The target was the preprotein translocase subunit SecB from Hazenella coriacea.

Target sequence: MNMKQTFDWLVSHAEFKEVELVSLMCSQNKQLVDSLGNVHISIDYTSLEMVQDGYEWMFPVRFCIRAYHGEQGDPPPEENHLFCIEFVLDCIYSLDIEEECSTSHPKKIDQSLPEQQVLSNVWPYARELVSNLTIRMGFPPLMIPPLKQAT

Starting minibinder sequence: QRLRETEPAPDLLDPDASSLEVDGDVIPLPDGLYDVRFRVTVFDANGDVLEERDYDFEIEIRRRR

The predicted pose of the binder on its target:
Amino acid sequence: MNMKQTFDWLVSHAEFKEVELVSLMCSQNKQLVDSLGNVHISIDYTSLEMVQDGYEWMFPVRFCIRAYHGEQGDPPPEENHLFCIEFVLDCIYSLDIEEECSTSHPKKIDQSLPEQQVLSNVWPYARELVSNLTIRMGFPPLMIPPLKQAT
Amino acid sequence: QRLRETEPAPDLLDPDASSLEVDGDVIPLPDGLYDVRFRVTVFDANGDVLEERDYDFEIEIRRRR
Repeated sequence: MNMKQTFDWLVSHAEFKEVELVSLMCSQNKQLVDSLGNVHISIDYTSLEMVQDGYEWMFPVRFCIRAYHGEQGDPPPEENHLFCIEFVLDCIYSLDIEEECSTSHPKKIDQSLPEQQVLSNVWPYARELVSNLTIRMGFPPLMIPPLKQAT
Repeated sequence: QRLRETEPAPDLLDPDASSLEVDGDVIPLPDGLYDVRFRVTVFDANGDVLEERDYDFEIEIRRRR
């Protein structure tokens, strides 16, 4: 089985099911008084190793959102950030294999879905979570930019 | 299906309508720099604006390995 055939099979048989919050950490530094300066936001995301559990695929994505003053791309030490939000979301797909007997295709799949496809499903959940958390921390709601889409 | 894009599409993708044909798009990763403005408006009990404040952010989105 080559990479192209596995990828085509995955795309055809994987159905998005849900997003789960796996872990969450927040911190804030409420003593930053020089606050009318520019606020810079960095959003780091990492696609973690996929996990297959039976007929479900789980694609974890870690997000780290940091707010800080200073120059873009040159964040201060973390204790001087206005806030830091880190969480992991599992993007869960179900495999539609009921139509075919399991004897003809592998139970273990060597290839992942495209990162862009996984992100398109988790990004709205990350946007809502970050907006909610920033409000609860007493900041204006941070609306992460939406993914660019043709829809 | 509004748009088919099969010729420049890599062989890795199934050419079925749902996966390839959204406006000829390859959905790019979201990496980049964004300027975002948030407007917060405070209303009184009559629905009149009491206060309005804009917050400007520069957001950098980065893929990490």

All structures, and all gains, losses and neutral effects described here, were estimated by computation rather than measured.

## Candidate 1: position 63

The first mutation in the binder was R to I at position 63. R63, in the fourth strand, lay against target Y45 and formed a salt bridge with target E115.

Compared with the starting design, this candidate was less likely to bind, by the model, which could not place it confidently on the target. Isoleucine has no charge to offer E115, so losing the salt bridge was a plausible cause. The starting design remained the template, the best design so far and the basis for further mutations.

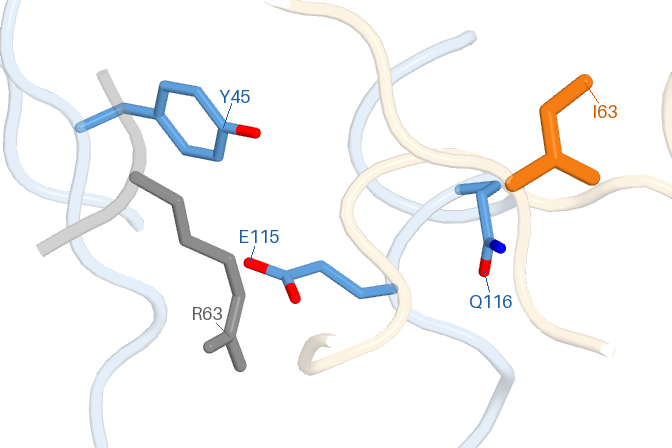
R to I at position 63, overlaid on the earlier pose near target Y45, E115 and Q116, with the old side chain gray, the new one orange and target residues blue. These views use one predicted model apiece and draw its polar contacts as dashes; a bond that most other predictions lack is treated as absent in the text.

## Candidate 2: positions 3, 26, 57 and 58

This candidate combined L to F at position 3, V to W at position 26, F to Y at position 57 and E to S at position 58. Binder L3 and V26 had no consistent target contact, while F57 rested on target V39 and I41. Binder E58 paired its backbone with those same residues, hydrogen bonded to target H40 and touched Q72.

The combination was predicted to be advantageous and became the template. In a shifted pose, F3 reached target P141, W26 met target M3, P114 and Q116, and Y57 lay against target I41 and L142. S58 kept the backbone pairing and hydrogen bonded to target H40 and Q72. The larger aromatic side chains may have buried more surface, but no single mutation could be credited.

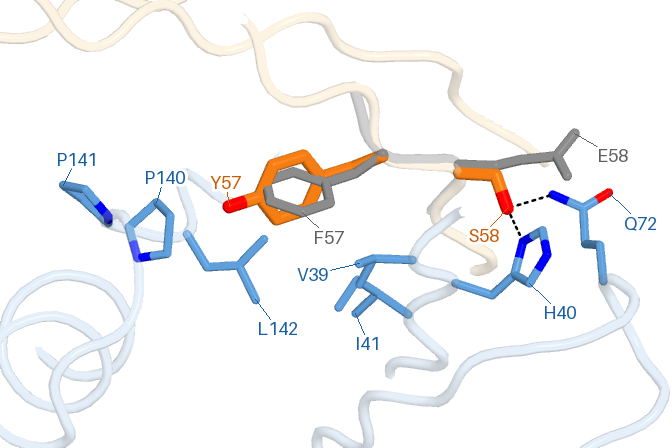
E to S at position 58 and F to Y at position 57, with target V39, H40, I41, Q72 and L142 among the residues drawn.

## Candidate 3: position 12

The mutation L to Y at position 12 altered a binder loop residue that had no lasting contact with the target.

It was predicted to be tolerated, with little change, and the template was kept. Y12 also found no partner, which probably explained the neutral result. The pose shifted, separating binder W26 from target M3 and binder F38 from target M143.

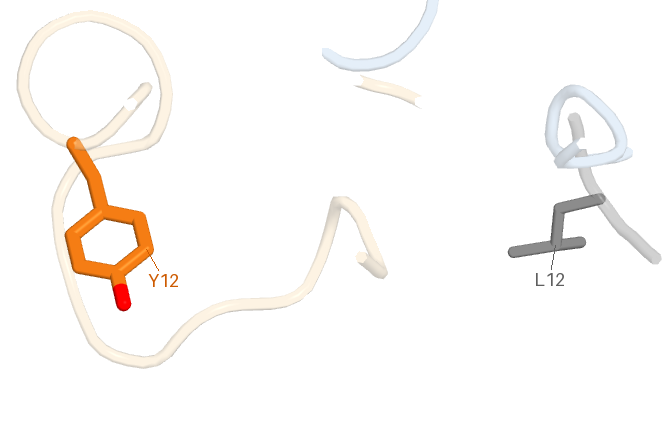
L to Y at position 12, with the old binder overlaid on the new pose and no target residue near enough to draw.

## Candidate 4: position 55

Next came Y to Q at position 55, in the binder's fourth strand. Y55 had rested against target P140.

The model rated this candidate less likely to bind, and it was set aside. No reliable pose emerged. An aromatic ring offers proline a broad, flat packing surface, which the flexible, polar glutamine probably could not replace.

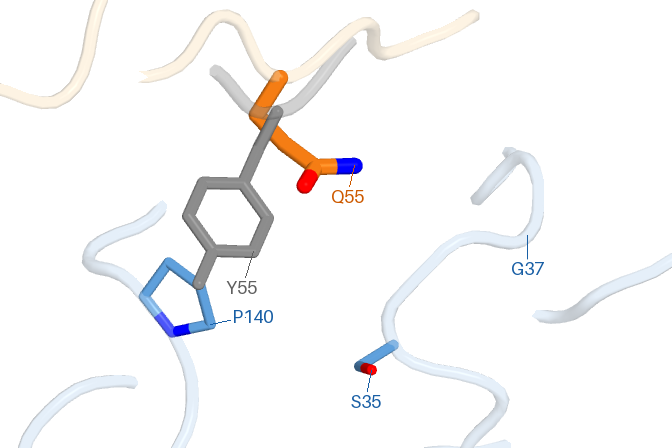
Y to Q at position 55, shown with target S35, G37 and P140.

## Candidate 5: positions 2, 27, 38 and 57

The mutations were R to W at position 2, I to T at position 27, F to P at position 38 and Y to Q at position 57. Binder R2 had no regular partner, and I27 only grazed target Q116, S120 and K148. Binder F38 covered target P141 and M143, while Y57 contacted target I41 and L142.

Together they were predicted to be severely damaging, so the template stood. The complex could not be modelled with confidence. Aromatic packing was given up at positions 38 and 57, and proline, lacking a backbone NH, may have disrupted the binder's third strand. The individual effects could not be separated.

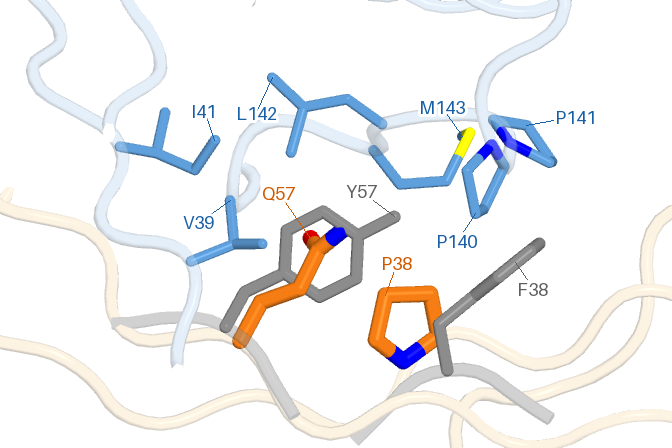
Y to Q at position 57 and F to P at position 38, near target V39, I41 and P140 to M143.

## Candidate 6: position 60

This candidate carried E to S at position 60. Binder E60 had engaged target I41 and I43 through backbone hydrogen bonds.

By the model, it was about as likely to bind as the template, which was retained. S60 preserved the pairing and added a hydrogen bond to target H40. As the pose shifted, binder S58 gained a backbone bond to H40 but lost target Q72, and binder W26 left target M3 and Q116. Position 60 appeared to contribute mainly through its backbone.

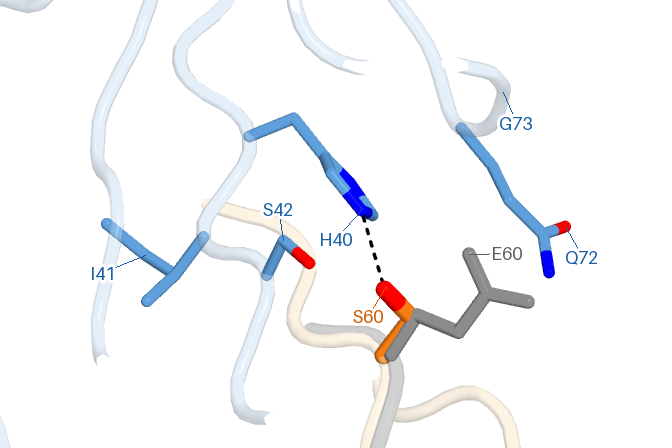
E to S at position 60, shown with target H40, I41, S42, Q72 and G73.

## Candidate 7: position 32

The mutation was G to D at position 32, in a binder loop. G32 had made no persistent contact with the target.

A large advantage was predicted, and this candidate became the template. D32 formed a salt bridge with target K148, and the pose shifted. Binder F3 gained target M143 and binder P10 gained target I135, although binder E7 approached the like charge of target E128. Target M3 lost contact with binder W26, and target Q116 with both W26 and L29. The new charge pair may have steered the binder into a better overall fit.

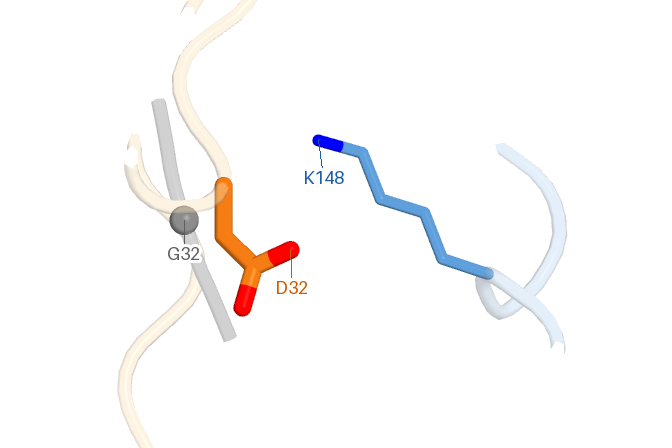
G to D at position 32, shown with target K148.

## Candidate 8: position 62

Here the mutation was R to Y at position 62. Binder R62 paired its backbone with target I43 and Y45, while its side chain lay against target D44 and formed a salt bridge with it.

The substitution was predicted to be damaging and was not kept. The binder adopted a different pose, in which Y62 had no stable target contact. Tyrosine could in principle have maintained the backbone bonds, so the missing positive charge was a likely cause.

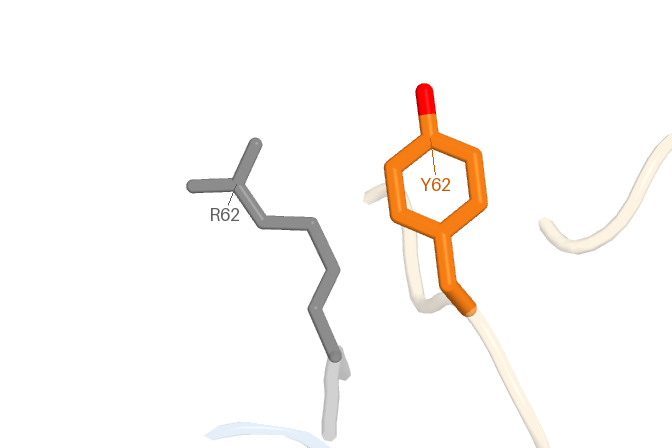
R to Y at position 62, with the old binder overlaid on the new pose and no target residue within drawing range.

## Candidate 9: position 12

The mutation L to Y at position 12 was tried again, now on the template containing D32. Binder L12 still lacked a consistent target partner.

This time the candidate was more likely to bind, by the model, and it became the template. Y12 hydrogen bonded to the backbone of target R136. Elsewhere, binder W26 gained target R127, binder L33 made a backbone bond to target K148, and binder P10 lost target R136. The shift that accompanied D32 had probably brought the target within tyrosine's reach, illustrating how a mutation's value can depend on its background.

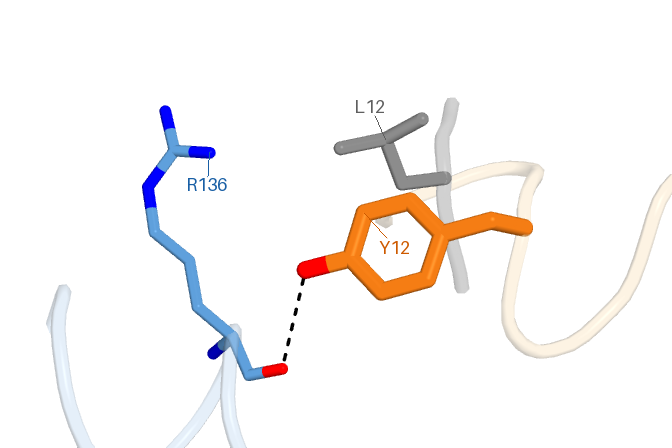
L to Y at position 12, shown with target R136.

## Candidate 10: position 60

The mutation E to R at position 60 reversed the charge of a binder residue whose backbone paired with target I41 and I43.

The reversal was predicted to be tolerated, without clear gain, and the template stayed unchanged. R60 kept the pairing and hydrogen bonded to the backbone of target G73. Further hydrogen bonds linked binder Y12 to the backbone of target G138 and binder S58 to target Q72. As with serine, preserving the strand seemed to matter more than the side chain.

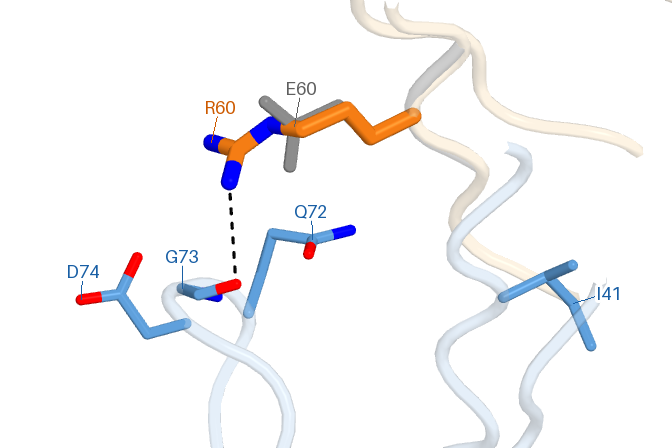
E to R at position 60, shown with target I41, Q72, G73 and D74.

## Candidate 11: position 34

This candidate introduced Y to I at position 34, in the binder's third strand. Y34 had contacted target P145 and K148 and hydrogen bonded to the backbone of target P146.

The predicted likelihood of binding hardly moved, and Y34 was retained. I34 only brushed target P145. Binder L29 and D31 lost their backbone bonds to target K148, and binder W26 left target R127. New contacts from binder D31 and E60 to target Q72 may have compensated.

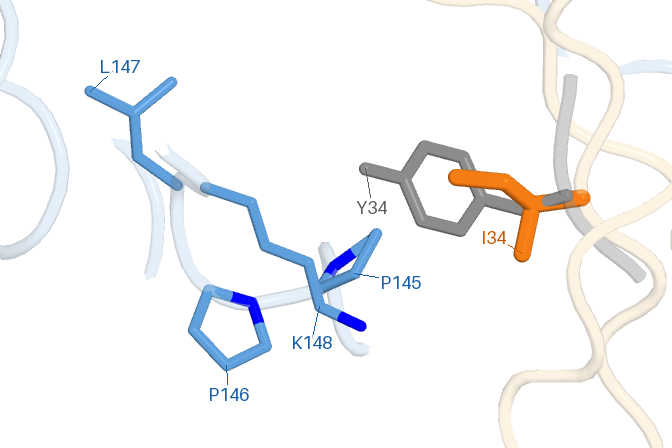
Y to I at position 34, shown with target P145, P146, L147 and K148.

## Candidate 12: positions 38, 58, 63 and 65

The mutations were F to M at position 38, S to G at position 58, R to I at position 63 and R to H at position 65. Binder F38 touched target P140, and S58 paired with target V39 and I41 while hydrogen bonding to H40. Binder R63 engaged target Y45 and E115, and R65 skimmed target T46.

By the model, this candidate was far less likely to bind, and it was discarded. In a shifted pose, M38 met target L142 and M143, but G58, I63 and H65 held no steady contacts. Binder D31 and L33 also lost their backbone bonds to target K148. Isoleucine at position 63 had been unfavorable alone in an earlier template, and flexible glycine may have loosened the strand pairing, but their shares in this loss were unknown.

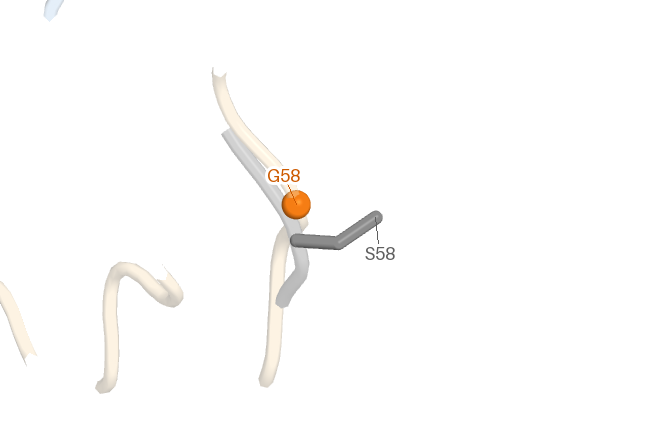
S to G at position 58, with the old binder overlaid on the new pose and no target residue close enough to show.

## Candidate 13: position 31

The next mutation was D to V at position 31. This binder loop residue had made a backbone hydrogen bond to target K148.

Severe damage was predicted, and the template was kept. The model found no dependable pose. The contacts did not explain this well, since candidate 11 had lost the same bond without penalty. Branched valine may have distorted a loop shape that aspartate supported.

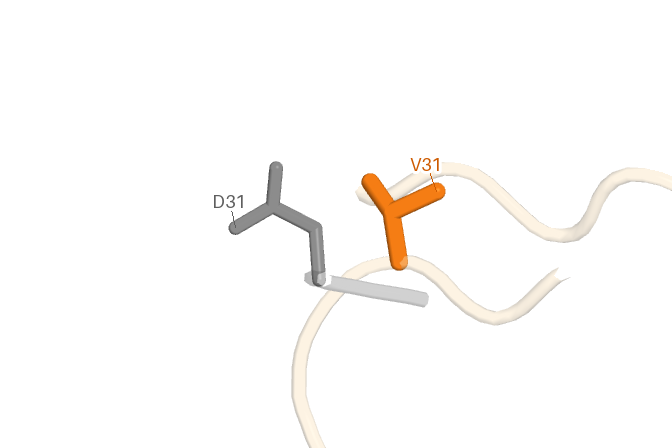
D to V at position 31, overlaid on the earlier pose, with no target residue near enough to draw.

## Candidate 14: position 7

This candidate carried E to F at position 7, in the binder's first strand. E7 had hydrogen bonded to target S131 and leaned against target I135.

The mutation was predicted to be advantageous and entered the template. F7 packed against target S131, I135 and P141, a largely nonpolar patch that probably suited a ring better than a carboxylate. Binder Y12 exchanged its bond to target R136 for packing on G138, binder L20 moved from target I135 to P141, and binder R64 gained a backbone bond to target T46.

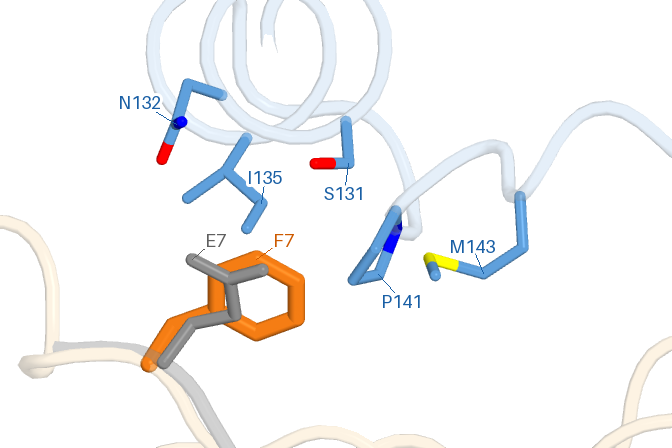
E to F at position 7, shown with target S131, N132, I135, P141 and M143.

## Candidate 15: position 22

The mutation V to D at position 22 lay in the binder's second strand, where V22 had nestled against target P141 and M143.

Binding became much less likely, by the model, and V22 was retained. No pose could be assigned with confidence. Burying a charge against proline and methionine would cost aspartate its surrounding water without supplying a polar partner, which probably accounted for the loss.

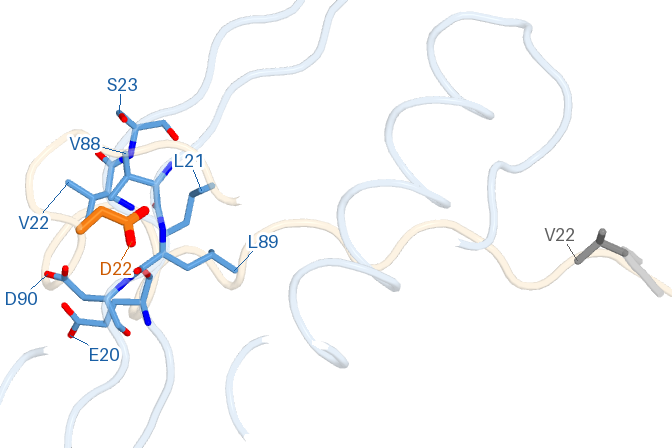
V to D at position 22, overlaid on the earlier pose, with target E20 to S23 and V88 to D90 drawn.

## Candidate 16: positions 1, 3, 7 and 64

This candidate combined Q to K at position 1, F to I at position 3, F to K at position 7 and R to Y at position 64. Binder Q1 lightly touched target P146, F3 contacted target M143, and F7 covered target S131, I135 and P141. Binder R64 formed a salt bridge with target D44 and backbone bonds with target Y45 and T46.

The set was predicted to be highly damaging and was not adopted. K1 had no steady partner, while I3 still touched target M143. K7 formed a salt bridge with target E128, hydrogen bonded to S131 and touched M143, but left I135 and P141. Y64 kept the backbone bonds and packing on target D44 without the charge pairing. Among other changes, binder E5 gained a salt bridge to target R127 and binder L20 lost target P141. The new polar contacts apparently could not offset the losses, though no mutation could be singled out.

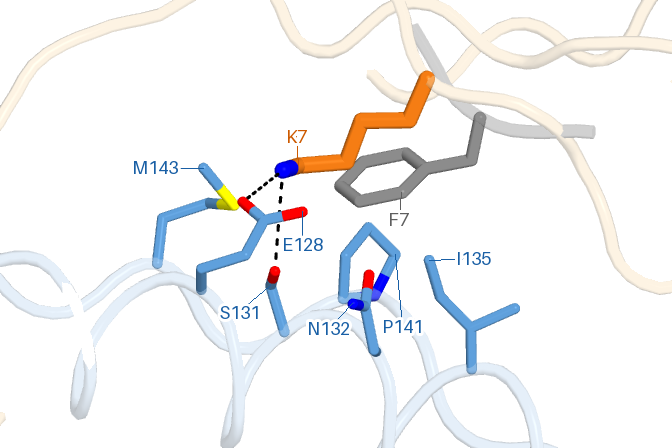
F to K at position 7, shown with target E128, S131, N132, I135, P141 and M143.

## The final design

Candidate 14 was the best overall. By the model, it was far more likely to bind than the starting design, and its interface was confidently predicted. It carried the new residues F3, F7, Y12, W26, D32, Y57 and S58.

Final sequence: QRFRETFPAPDYLDPDASSLEVDGDWIPLPDDLYDVRFRVTVFDANGDVLEERDYDYSIEIRRRR

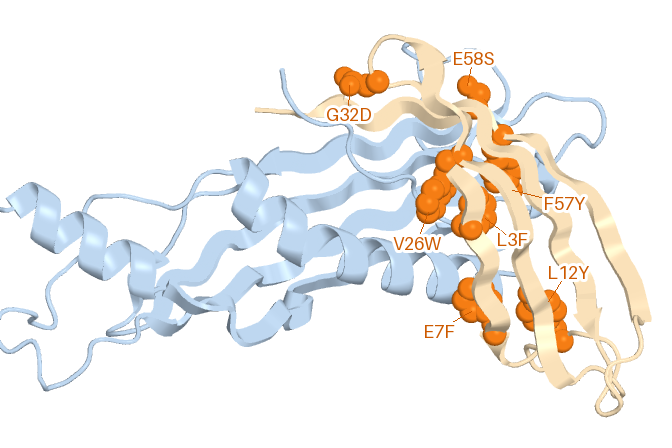
The whole final complex, with the target pale blue, the binder pale orange and side chains that differ from the start shown as orange spheres.

The predictions favored a binder whose positions 58, 60, 62 and 64 paired through their backbones with the target strand running from V39 to Y45. Along this edge, binder Y57, I59 and I61 supplied hydrophobic packing, with I61 reaching target W123. Positive side chains were preferred at binder positions 62 and 63, facing target D44 and E115, and R64 also paired with D44. Position 60 accepted acidic, basic or small polar residues.

Target I135 and the proline-rich stretch from P140 to P146 favored nonpolar cover. Aromatic residues at binder positions 7 and 55 and valine at position 22 had the clearest support, while F3, W26 and F38 added packing whose value was not isolated. Position 34 tolerated isoleucine in place of tyrosine.

In the binder's loops, the predictions favored aspartate at positions 31 and 32, although the D32 salt bridge to target K148 did not persist in the final model. Tyrosine at position 12 helped only once D32 was present. The changes to avoid, by the model, were putting charged or polar side chains against the target's nonpolar stretch, removing the positive charge at binder position 62 or 63, and placing valine at position 31. Proline or glycine in the binder's contacting strands also warranted caution, though each was tested only alongside other mutations.